The target is the NYN domain-containing protein from Fischerella thermalis.

Target sequence: MLKTQQKQQEILVSIYWDLQNVFLNQELVNLLLAFVKSQGQIVDKKVYYNSLVLHQAAEKKNLQNLGFSCIDVPCVLKNSADNQIKSDLIDDVHKHQSPNIVILVSGDGDFANSVSVLRQLGKKVIVRGDS

Starting minibinder: MEEFEEEEEEDEETEEEMKELIEKVEETIEEVERISNGKTVRFLVELGKDAIEYAENNKPSDEMRKIFEQVLKLMKKTLKKERKRRRRRRRRRR

A model of the two together, with the target as the first chain:
Amino acid sequence: MLKTQQKQQEILVSIYWDLQNVFLNQELVNLLLAFVKSQGQIVDKKVYYNSLVLHQAAEKKNLQNLGFSCIDVPCVLKNSADNQIKSDLIDDVHKHQSPNIVILVSGDGDFANSVSVLRQLGKKVIVRGDS
Amino acid sequence: MEEFEEEEEEDEETEEEMKELIEKVEETIEEVERISNGKTVRFLVELGKDAIEYAENNKPSDEMRKIFEQVLKLMKKTLKKERKRRRRRRRRRR
Repeated sequence: MLKTQQKQQEILVSIYWDLQNVFLNQELVNLLLAFVKSQGQIVDKKVYYNSLVLHQAAEKKNLQNLGFSCIDVPCVLKNSADNQIKSDLIDDVHKHQSPNIVILVSGDGDFANSVSVLRQLGKKVIVRGDS
Repeated sequence: MEEFEEEEEEDEETEEEMKELIEKVEETIEEVERISNGKTVRFLVELGKDAIEYAENNKPSDEMRKIFEQVLKLMKKTLKKERKRRRRRRRRRR
């Protein structure tokens, strides 16, 4: 079977998932990944977890097997991953092959400014896990 | 890579089946939104809405059809659980 990424093959997609704010069971993770792959070529797949929280640490192996870069933010304070995600977003959009579509899986409103900046840069930003 | 490939089915039956599937997803989203506001449910609904928006601008592929089918399945599962929970809650209001 020939490789196909539909007519969206030149579109680059990145996903940033805050596991501490949004837990997805396996069915939802699989659905999310299928959707992301349908949008374009994935150039970054990042999940932010806290290794000090047993159930988050337990998910690392499975998420690594699904191709996520698992980024440890070992801090239990609310929204502790926000600064790391914001930093990674800025770094990633300045890369040579920056994403055209950014998928942010977080239920936190702290990203409103980041989303606005990304949209002003011409990026499509999809926010999931909204609260 | 430039090769002949059926990116999506082009016949009339497949297109009609896809339209019916999308309509079912839209109807189910409306039902889910009326009875649930949980974070996981909102994630599923928003993903369904994204898939619909994609289909408005692109011909849906077999992969997108499977995504619609999965979204519909999970939403119907959610509706069944929520309707059962609401009946029990109404009986036990104390």

All structures and binding effects described here are computed, and none is measured.

## Mutant 1: position 54

What happens when the starting binder, our first reference, changes from Y to R at position 54?

Prediction: Binding is weaker. In the binder's second helix, Y54 rests against the target's Q39. Arginine keeps that contact and adds a hydrogen bond, so the contacts alone don't explain the loss.

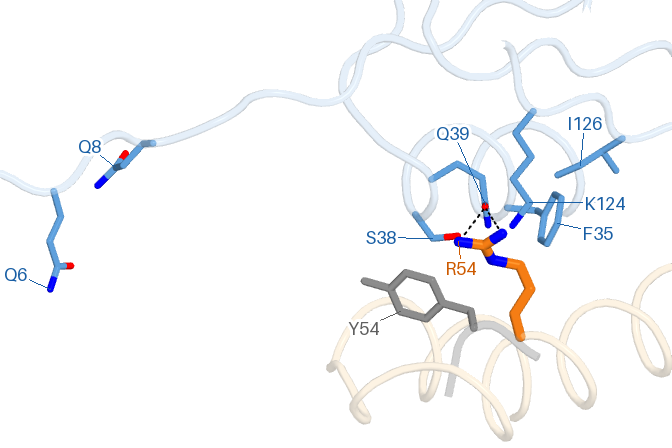
Y to R at position 54 near target F35, S38 and Q39, with the old side chain gray, the new one orange and target residues blue. Throughout, dashed lines are the polar contacts of just the one model drawn; only those that persist from model to model count as bonds in the text.

## Mutant 2: position 71

How does the binder respond to V to A at position 71?

Prediction: It binds more strongly, and this mutant becomes the reference. V71, in the third helix, presses against the target's L31, which alanine only grazes. A smaller side chain may let the helices settle more comfortably. Meanwhile, the binder's F43 trades target L28 for V105.

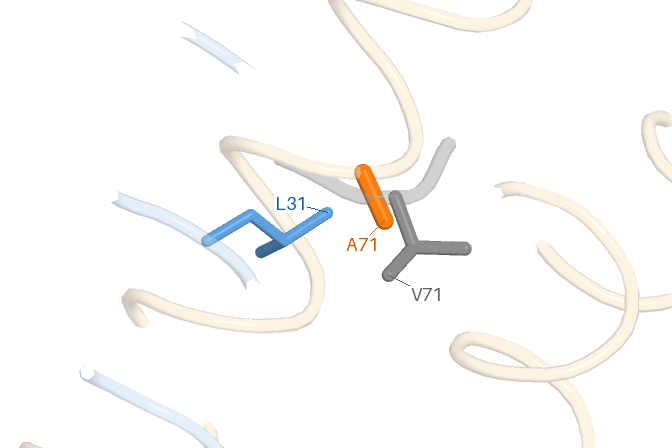
V to A at position 71, beside target L31.

## Mutant 3: position 44

What does L to M at position 44 do?

Prediction: Binding weakens. Both side chains reach from the second helix to the target's L28, but binder F43 and A51 lose contact with target L32 and F35, respectively. Flexible methionine may support the surrounding packing less well than leucine, despite a new salt bridge from binder E46 to target R128.

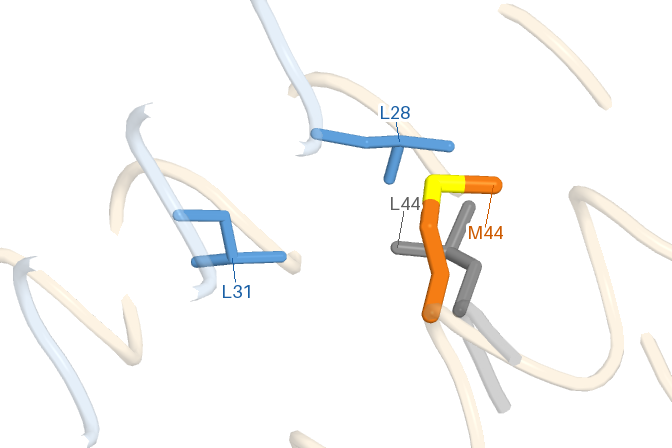
L to M at position 44, with target L28 and L31.

## Mutant 4: position 74

What follows from L to V at position 74?

Prediction: Binding is much weaker. L74, in the third helix, lies against the target's E27. Valine is one carbon shorter and hardly reaches it, suggesting that length matters here.

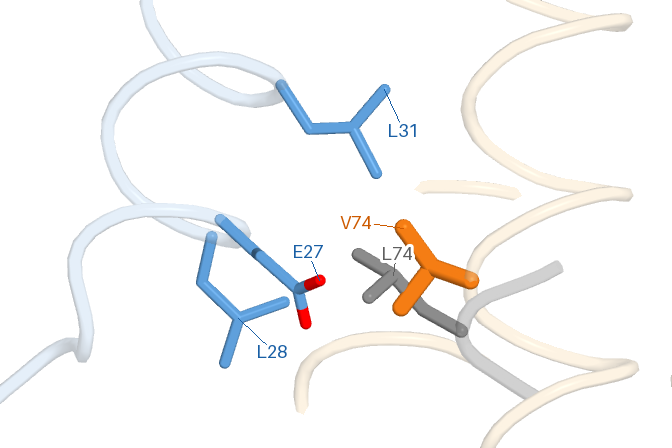
L to V at position 74, with target E27, L28 and L31.

## Mutant 5: positions 42 and 46

How do R to H at position 42 and E to R at position 46 fare together?

Prediction: The pair weakens binding. Histidine meets the target's loop residues D130 and S131, where R42 only brushed D130. However, swapping E46 for arginine puts a positive charge beside the target's R128. Repulsion is plausible, though neither replacement is tested alone.

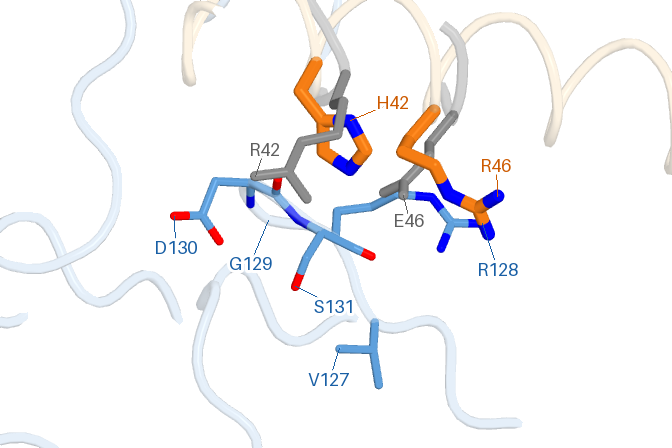
R to H at position 42 and E to R at position 46, near target R128, D130 and S131.

## Mutant 6: positions 63 and 70

What about E to A at position 63 with Q to M at position 70?

Prediction: Stronger binding results, and the reference takes both replacements. Neither residue at 63 makes a lasting target contact here. Along the same helix, methionine keeps Q70's contact with target L31 and adds N30. A nonpolar chain may suit that leucine better, but the credit belongs to the pair.

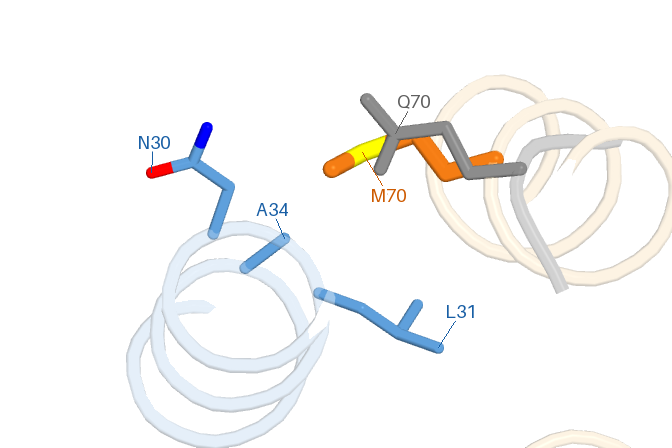
Q to M at position 70, with target N30, L31 and A34.

## Mutant 7: position 44

What is the effect of L to A at position 44?

Prediction: Binding becomes far weaker. Leucine nestles against the target's L28, whereas alanine only skims L28 and L31. Binder L74 also loses L28, although T40 gains it. Together with the methionine result, this suggests that both leucine's bulk and its shape count.

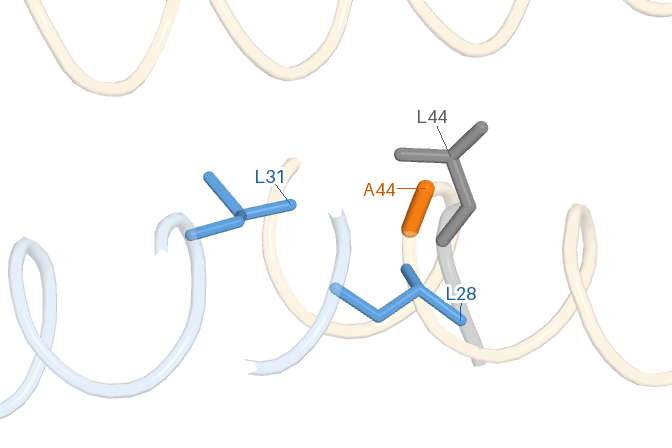
L to A at position 44, beside target L28 and L31.

## Mutant 8: position 74

How does L to V at position 74 fare in the current reference?

Prediction: Again, binding is much weaker. L74 now touches the target's E27, L28 and L31. Valine keeps only E27, apparently falling short of the two hydrophobic partners.

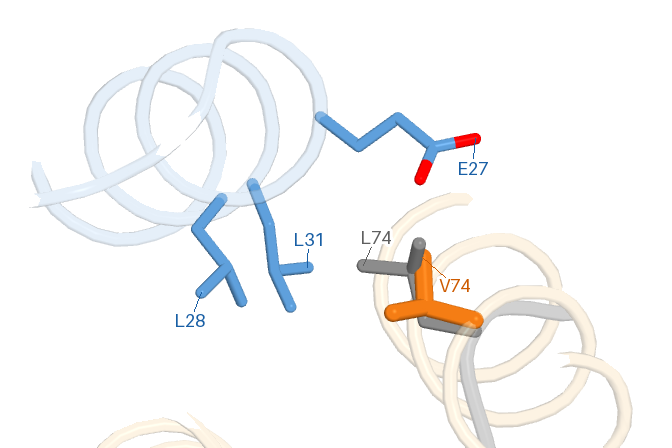
L to V at position 74, near target E27, L28 and L31.

## Mutant 9: position 74

And L to I at position 74?

Prediction: Binding is about the same, so leucine stays. Isoleucine loses target L28 but retains E27 and L31. It branches near the backbone as valine does, so valine's problem is probably size rather than branching.

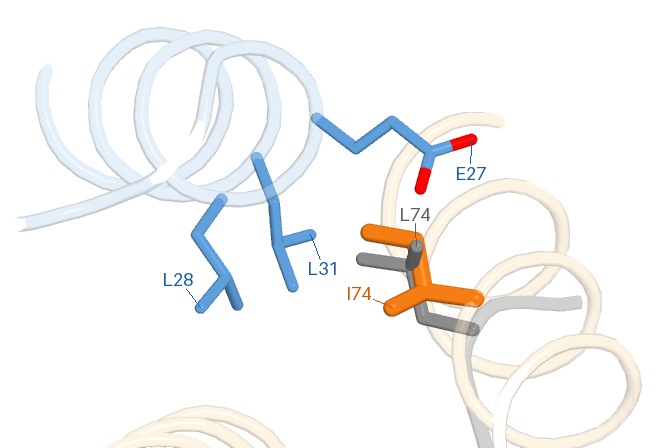
L to I at position 74, with target E27, L28 and L31.

## Mutant 10: positions 43 and 51

What comes of F to Y at position 43 plus A to L at position 51?

Prediction: This mutant binds more weakly. F43 sits among the target's V22, L24, L32, V105, R128 and G129, and tyrosine loses V22 and L32. Its hydroxyl may be unwelcome in this largely nonpolar site. At 51, alanine grazes target F35, and leucine merely grazes F35 and L31. Either replacement could be responsible.

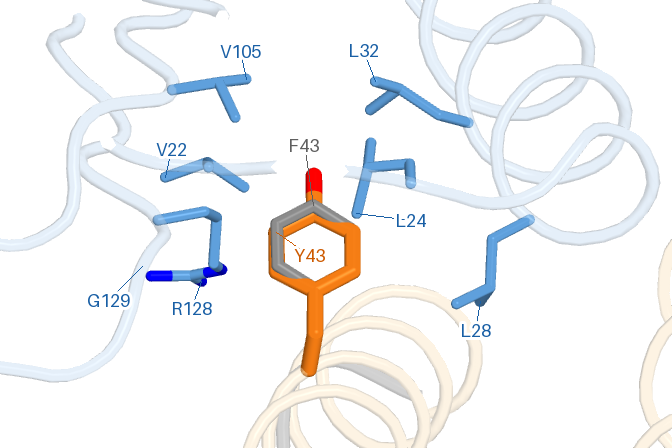
F to Y at position 43, among target V22, L24, L32, V105 and R128.

## Mutant 11: position 46

How does E to W at position 46 affect binding?

Prediction: It gets weaker. Tryptophan keeps glutamate's contact with target R128 and adds G129, but removes a negative charge beside the arginine. That charge may matter more than extra surface, which would also fit the earlier mutant carrying R46.

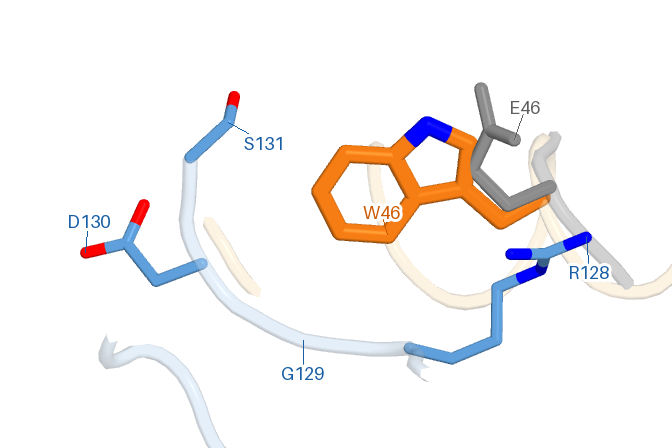
E to W at position 46, beside target R128 and G129.

## Mutant 12: position 54

What does Y to M at position 54 bring?

Prediction: There is little change in binding. In this reference, Y54 leans on the target's S38, while methionine only brushes S38 and Q39. The ring's contact seems to contribute little, and tyrosine stays.

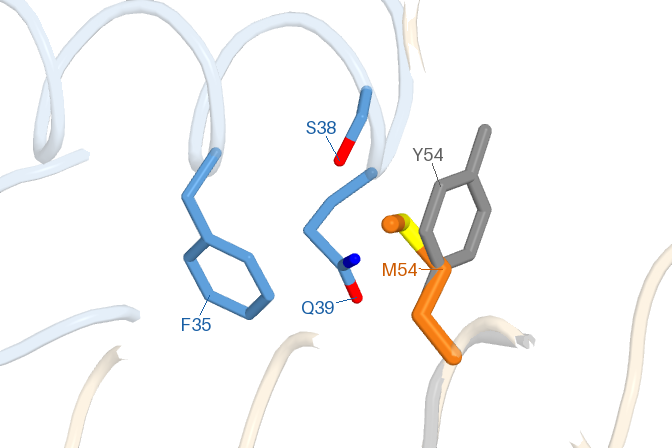
Y to M at position 54, with target F35, S38 and Q39.

## Mutant 13: position 54

What about Y to L at position 54?

Prediction: Binding holds roughly level, and the reference stands. Leucine takes over tyrosine's contact with target S38. With three uncharged side chains tolerated, arginine's earlier cost may reflect its charge.

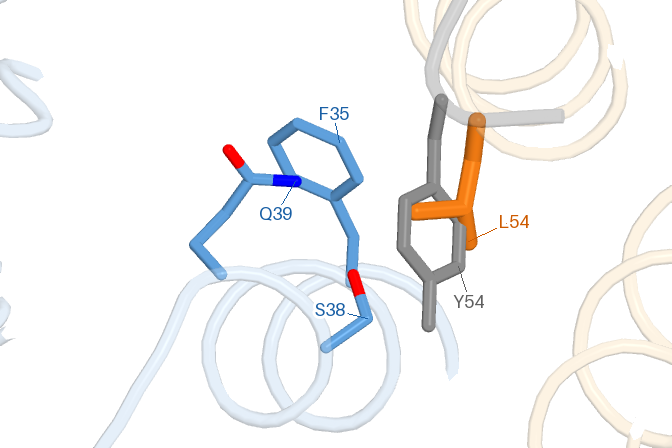
Y to L at position 54, near target F35, S38 and Q39.

## Mutant 14: position 67

What happens with I to T at position 67?

Prediction: Binding is stronger, making this the new reference. I67, in the third helix, rests on the target's A34. Threonine touches both A34 and F35 and hydrogen-bonds to their backbone, probably anchoring the helix. Elsewhere, binder E46 gains a salt bridge to target R128, and F43 exchanges target L32 for D130.

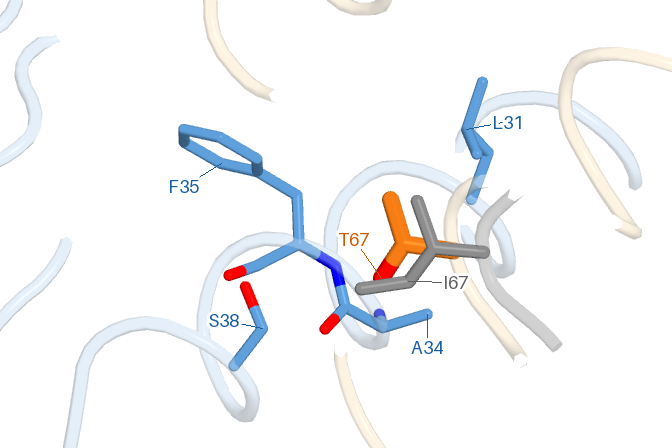
I to T at position 67, with target L31, A34, F35 and S38.

## Mutant 15: positions 63 and 74

How does the binder take A to N at position 63 with L to K at position 74?

Prediction: Binding is far weaker. A63 now touches the target's S38, and asparagine adds K37. Lysine forms a salt bridge with target E27 but gives up leucine's contact with L31, and the bridge from binder E46 to target R128 disappears. Lost hydrophobic packing would fit the valine results, although N63 may contribute.

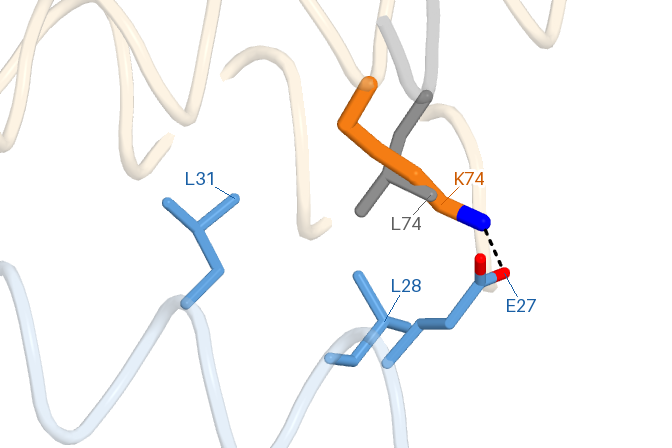
L to K at position 74, beside target E27, L28 and L31.

## Mutant 16: positions 64 and 70

What do M to Q at position 64 and M to F at position 70 do together?

Prediction: They leave binding much weaker. M64 lies against the target's S38, which glutamine scarcely touches. Phenylalanine meets target A34 in place of M70's partners, N30 and L31. The rigid ring may fit poorly, but the two effects cannot be separated.

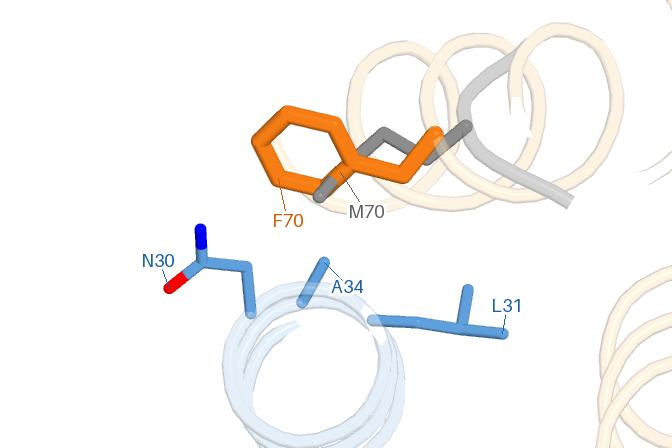
M to F at position 70, with target N30, L31 and A34.

## What this target wants

The best design is mutant 14, with predicted binding much stronger than the start's. It carries E to A at position 63, I to T at position 67, Q to M at position 70 and V to A at position 71.

Final sequence: MEEFEEEEEEDEETEEEMKELIEKVEETIEEVERISNGKTVRFLVELGKDAIEYAENNKPSDAMRKTFEMALKLMKKTLKKERKRRRRRRRRRR

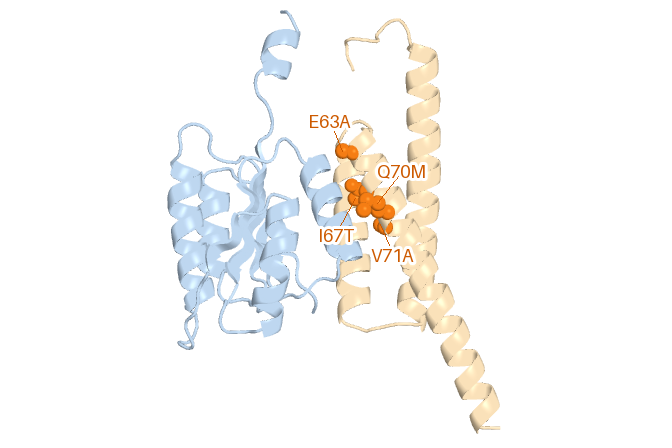
The final complex, with the target pale blue, the binder pale orange and the changed side chains as orange spheres.

The predictions favor a fitted hydrophobic surface against the target's L28, L31, L32 and F35. The binder supplies leucine at 44, a leucine-sized nonpolar chain at 74 and a small residue at 71. Its L47, never varied, also covers this patch, while F43 reaches toward target V22, L24 and V105. Methionines at 64 and 70 belong to the preferred design, though they are tested only in paired replacements.

Around that core, the predictions favor threonine at 67 for backbone hydrogen bonds and glutamate at 46 facing target R128. The binder's unvaried D50 and K77 form salt bridges with target R128 and E27, respectively. Position 54 accepts tyrosine, methionine or leucine.

The predictions argue against shrinking 44 or 74, methionine at 44, arginine at 54 and losing the negative charge at 46. Tyrosine at 43, phenylalanine at 70 and lysine at 74 are suspect on paired evidence only. An added contact does not guarantee stronger predicted binding, especially when it costs hydrophobic packing or a complementary charge.